# Editing a nanobody against an Mrr domain protein

A tryptophan, the largest of side chains, sits in a helix of our target, an Mrr domain-containing type IV restriction endonuclease from a Thermoprotei archaeon. Our binder is a nanobody. All structures and binding outcomes here are predictions from modelled interfaces, not measurements.

Target: MKNLVVDLVAQELLKRGLSVERSKSISGVSGVEHVFDVVGVKDGEVVLAVDCLEGLADQTSIVSLWLKLFDTEISKYVLVVAGEISSEAERMIEEFEIKVLSFSADDVDGFSRSFEELLEVL

Starting nanobody: QVQLVESGGGLVQAGGSLRLSCAASGILLEFVATAWYRQDPGKQRALVARIIPGDITNYDDSVKGRFTISRDNAKNTVHLQMNSLKPEDTAVYYCNAYKLMKREHYWGQGTQVTVSS

Folding the sequences together gives this model.
């Protein structure tokens, strides 16, 4: 499921003229290396990062992600959840204003439309 | 709406201490970048100290070892402990919060710190 999401994201980023890198390691200000599942690159700069979580996105997952985003200073970001989101994680996502999309293999076209729409407002 | 309110500034003798406080509403300081800036007349605001999620801190070289930034998550406040104060530390100090996803800075009204020799 994650591989399908990564492929769909990569296709859309390529269509928009970005270079795509998978499993991209980015150094944080702390010196810690962080990995993003997909990044779109233009003129040598990361213009979008995307991660996919499979299964339950819980509070711990969102806190870990948030610390990664601050340490890498990445603000153009989309989280794709292929599974469930706990009530606590939903509240954190809203508070942090993280852009989140749900993925289901039953509605690939719906995901692609939602991702395309989200890119227009990033 | 986000509001930041500074307190704790004032007049102090050189060698003394002050503790600045910044109370936040409409934003959780634990999950944003928070900083103290200073402004001298006719100059741009300059970073003094910063704390980000995960308790990573940065200090201007001129204050290292004398100033400490900290955050109290229960009270939703950030503090600047200013020790061994010098006349050169005299400035208006501003609390700042930065929302990463919005790329927006929020500022308090500022508090005057005056260090007499």

Numbering is sequential along each chain, not by an antibody scheme. The tryptophan is target W66, with L67, L69, F70, E95 and F96 also in helices, and E73, S75 and E97 in loops. Every edit is to the binder, and each trial is compared with the current lead, the best design so far.

## A33W, L100F and M101Y

Binder A33 in CDR1 touches target F70. In CDR3, L100 lies against target L69, F70 and E73 through S75, while M101 meets target W66, L69, S75 and E97. With all three edits introduced, predicted affinity falls sharply. No reliable pose emerges. Three larger aromatics may crowd the interface, though we cannot single one out.

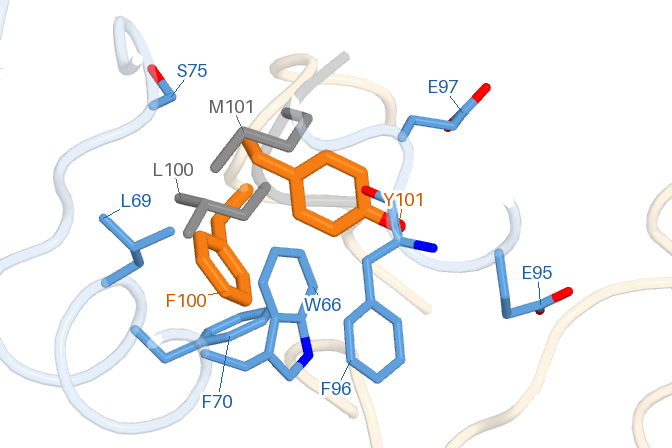
M101Y and L100F overlaid on the earlier pose near target W66, L69 and F70, with old side chains gray, new ones orange and target residues blue. In every panel, a dashed line is a polar contact in that particular model; the text goes by what most predictions agree on, which may be fewer bonds.

## L28V, F31L and I56F

In CDR1, L28 grazes target E95, and F31 rests on target W66 and F96, with a backbone hydrogen bond to W66. I56 in CDR2 touches target S30. The predicted verdict is an improved binder, which becomes the current lead.

The pose shifts. V28 has no steady contact, L31 meets target E95 and F96, and F56 reaches target L67. Binder I52 gains target W66 and L67, while binder R50 trades its salt bridge with target E73 for contact with F70. Better hydrophobic coverage may explain the gain, which belongs to the edits jointly.

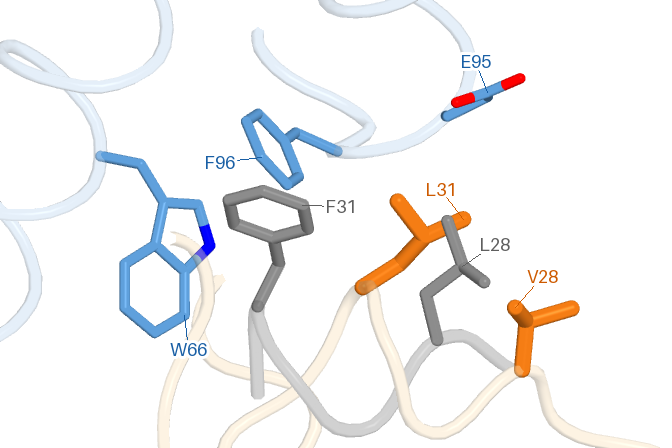
F31L and L28V near target W66, E95 and F96.

## L100N

Binder L100 now sits against target W66, L69 and F70. Under L100N, modelled affinity moves steeply downward, and no dependable pose is found. Asparagine is close to leucine in size, so polarity is the likely problem: these hydrophobic neighbours offer an amide little in exchange for its lost water.

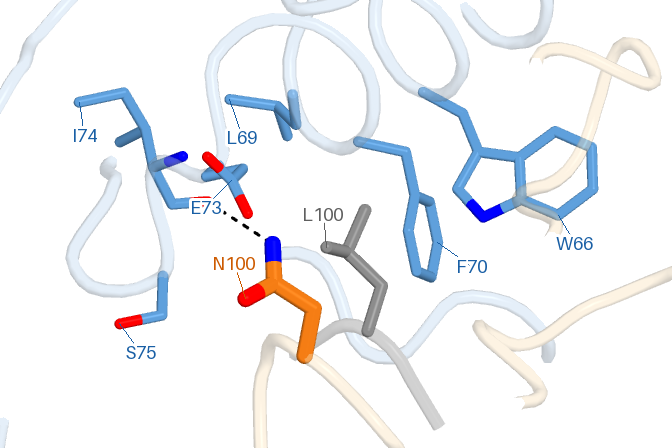
L100N near target W66, L69 and F70.

## L31Q, M101R and K102R

Binder L31 contacts target E95 and F96, M101 contacts target L69, S75, E97 and I98, and K102 forms a salt bridge with target E97. The expected hold on the target becomes much looser. The model cannot place this variant confidently. Replacing two hydrophobic side chains with polar ones is a plausible cause, but the effects are entangled.

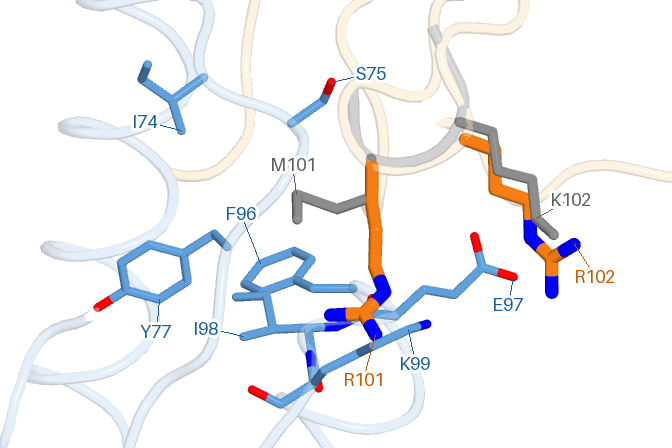
M101R and K102R overlaid on the earlier pose near target S75, E97 and I98.

## M101K

Binder M101 spans hydrophobic target L69 and I98 as well as polar S75 and E97. With lysine introduced, predicted affinity drops heavily, and no convincing pose remains. Lysine resembles methionine in length and flexibility, but its charged tip is probably costly to bury, even near a glutamate.

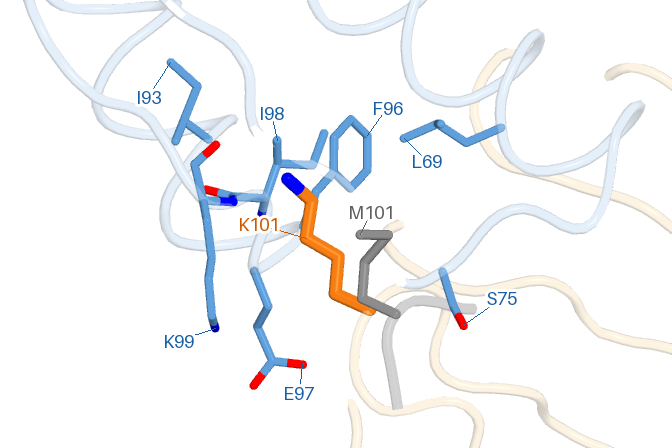
M101K overlaid on the earlier pose near target L69, S75 and E97.

## Y98N

Binder Y98 in CDR3 only brushes target F70. For the asparagine variant, the computed verdict is a severely impaired binder, with no trustworthy pose. So light a contact does not explain this; the ring may help support the binding loop.

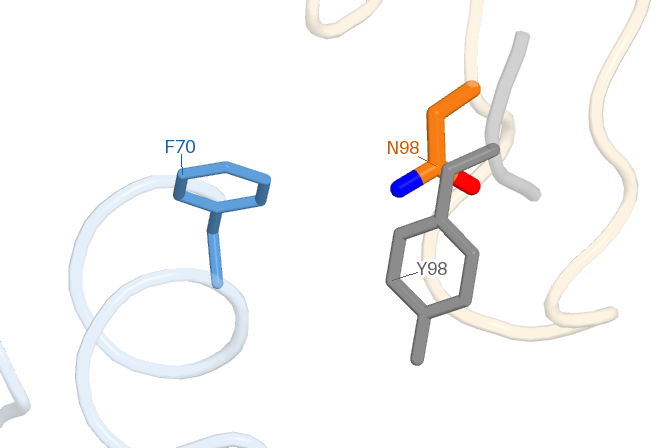
Y98N beside target F70.

## K102R

Binder K102 lies along target E97 and pairs with its charge. Under K102R alone, predicted affinity moves upward, and this variant becomes the current lead.

Arginine keeps the salt bridge, binder K99 gains another to E97, and binder M101 loses target I98. The broader charged group may settle the loop so that both basic residues reach the glutamate. Notice that this edit was also in an unfavorable trio: a group's result cannot judge each member.

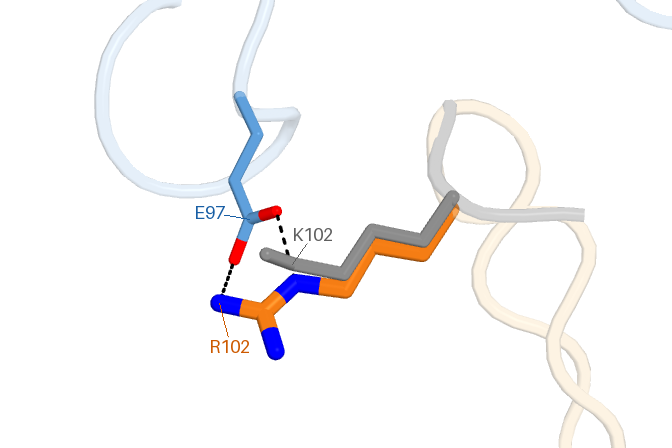
K102R beside target E97.

## R103L

Binder R103 in CDR3 rests on target S75 and hydrogen bonds to it and to the backbone of target E73. With leucine, the modelled hold is far looser.

L103 scarcely reaches S75, and the pose shifts. Binder R50 regains its salt bridge to target E73 but leaves F70, and binder I52 leaves target W66. Leucine's side chain cannot hydrogen bond, so arginine's bonds probably help orient the whole binder.

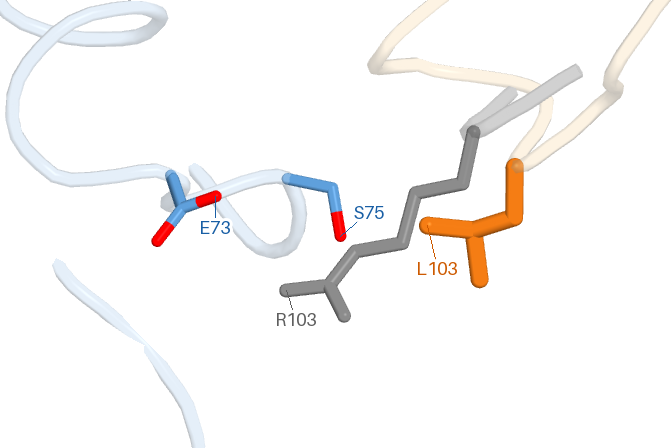
R103L near target E73 and S75.

## R102T

Binder R102 holds the salt bridge to target E97. With threonine introduced, expected affinity falls. T102 makes only glancing contact with E97. Short and neutral, it likely lacks the reach and charge that lysine and arginine share.

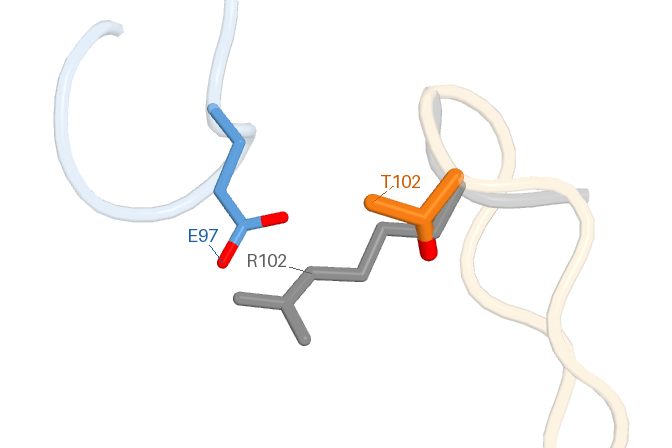
R102T beside target E97.

## R103Y

We return to binder R103 and its hydrogen bonds to target E73 and S75. The predicted verdict on tyrosine is a greatly impaired binder, with no reliable pose. A single hydroxyl on a rigid ring apparently cannot replace several donors on a flexible chain.

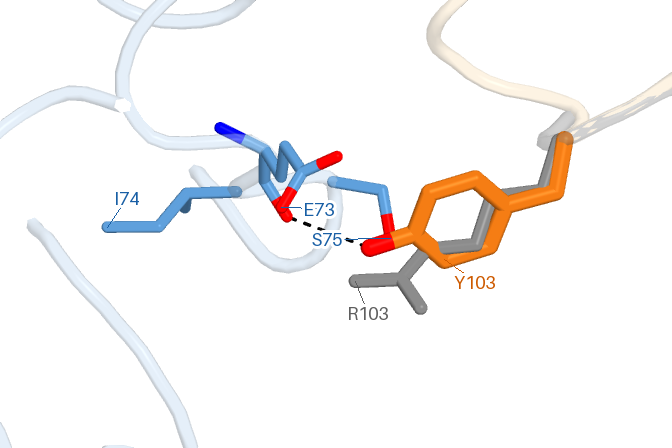
R103Y near target E73, I74 and S75.

## P53R

Binder P53 in CDR2 nestles against target W66 and F96. Under P53R, computed affinity moves far downward, and the model finds no secure placement. A long, charged side chain probably fits poorly here, and the loop also loses proline's rigidity.

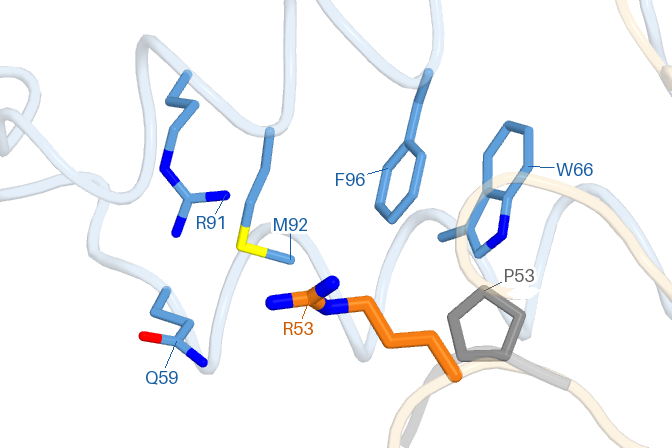
P53R near target W66, M92 and F96.

## L31F

Binder L31 touches target E95 and F96, and this edit restores the starting phenylalanine. The predicted hold becomes much tighter, making this variant the current lead.

F31 has the same partners, so the contacts alone do not explain the gain; a broad ring may cover F96 more fully. The earlier trio containing F31L seems to have advanced despite that edit, although leucine could have helped the pose shift.

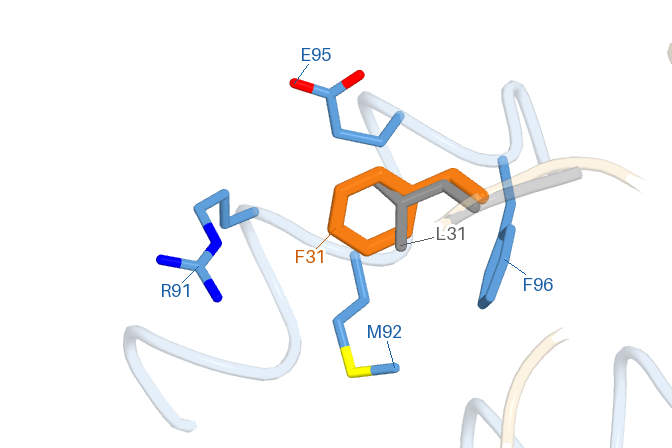
L31F near target E95 and F96.

## P53S

Binder P53 still contacts target W66 and F96. With serine introduced, modelled affinity falls a long way. S53 keeps only F96, and binder I52 also loses W66, though binder L100 picks up target E73. Since small serine and large arginine both fare badly, proline's nonpolar ring or backbone constraint probably matters beyond size.

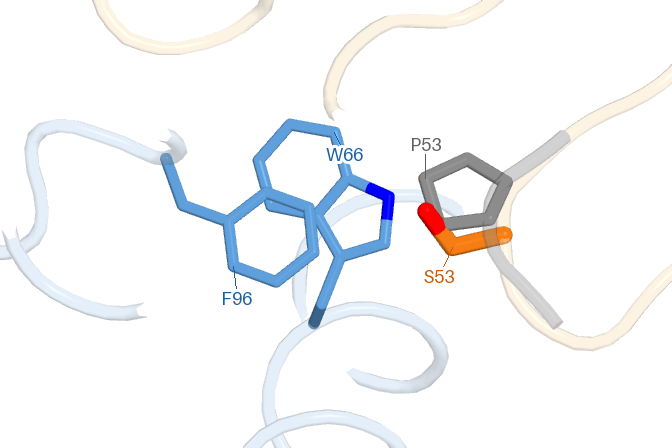
P53S near target W66 and F96.

## E30Q

Binder E30 in CDR1 has no lasting contact with the target. The predicted verdict on glutamine is a roughly equivalent binder, so the current lead stays. Q30 is equally detached, which suggests this charge matters little.

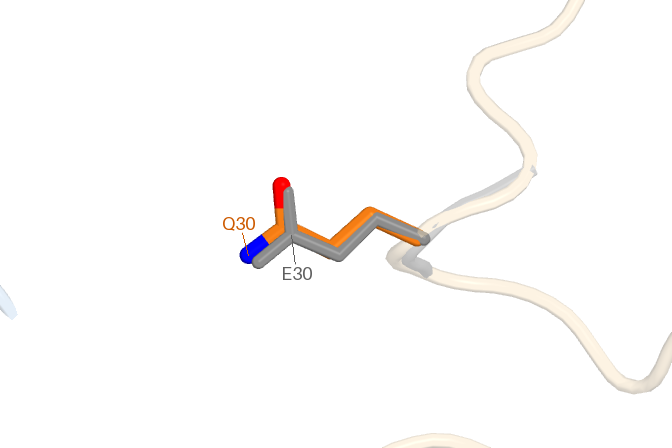
E30Q, with no target residue close enough to draw.

## F31K, P53M and Y98W

Binder F31 lies on target E95 and F96, P53 on target W66 and F96, and Y98 now on target F70. Under these edits, expected affinity moves sharply downward, with no credible pose. All three positions have proved sensitive, so added charge, lost rigidity or extra bulk could each contribute.

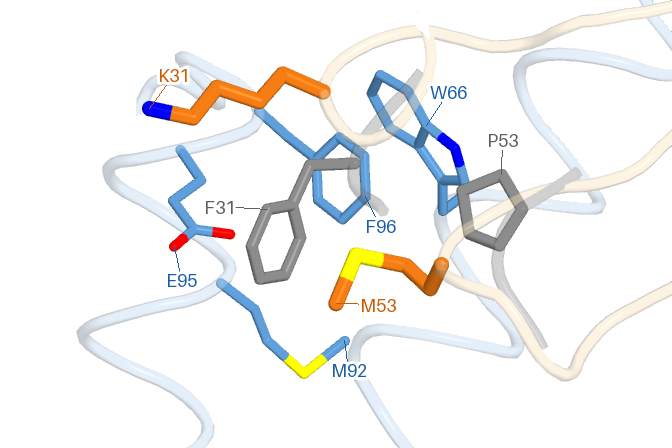
P53M and F31K near target W66, E95 and F96.

## M101N

Binder M101 contacts target L69, S75 and E97. With asparagine, the predicted hold is much looser.

N101 touches E97 and hydrogen bonds to its backbone, but leaves L69 and S75. Binder K99 gains close contact with E97 as R102 loses it. The new bond apparently cannot repay the lost packing. Taken with lysine, this suggests the position needs both reach and nonpolar character.

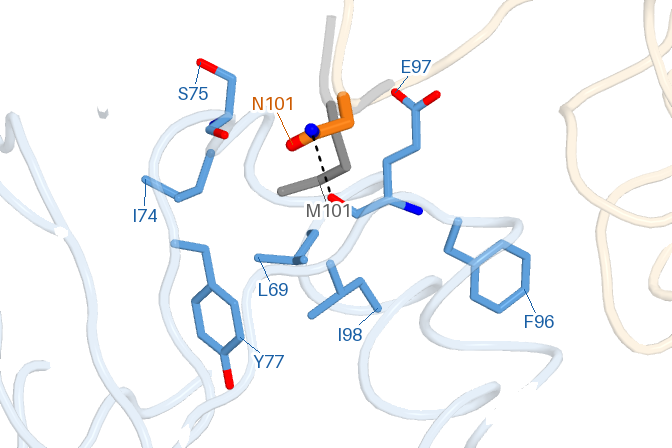
M101N near target L69, S75 and E97.

## What this target wants from a binder

The best design carries L28V, I56F and K102R, with F31 restored, and is predicted to bind far better than the start.

Final nanobody: QVQLVESGGGLVQAGGSLRLSCAASGIVLEFVATAWYRQDPGKQRALVARIIPGDFTNYDDSVKGRFTISRDNAKNTVHLQMNSLKPEDTAVYYCNAYKLMRREHYWGQGTQVTVSS

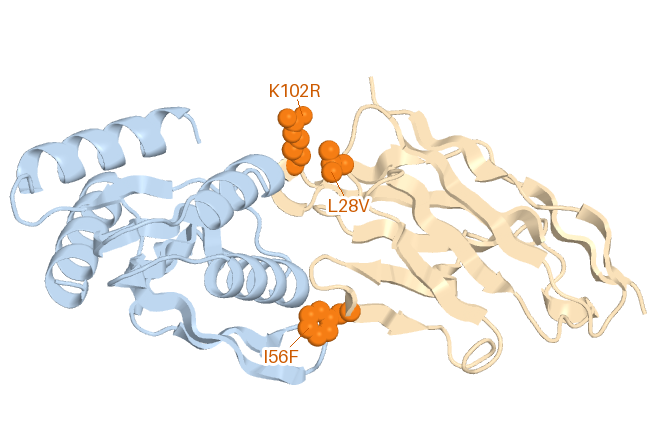
The final complex, target pale blue and binder pale orange, with side chains that differ from the start as orange spheres.

The predictions favor hydrophobic coverage of the target's helices: binder phenylalanine at 31 against target F96, proline at 53 against W66 and F96, leucine at 100 against W66, L69 and F70, and methionine at 101 against L69. Binder Y98 appears worth keeping beside target F70. Binder I52 and F56 cover target L67, though neither was tested alone.

At the target's loops, they favor binder arginines: R102 to pair with target E97, and R103 to hydrogen bond with target S75 and the E73 backbone.

They disfavor polar or charged side chains at binder positions 53, 100 and 101, asparagine at 98, removing the positive charge at 102 or 103, and enlarging 33, 100 and 101 to aromatics all at once.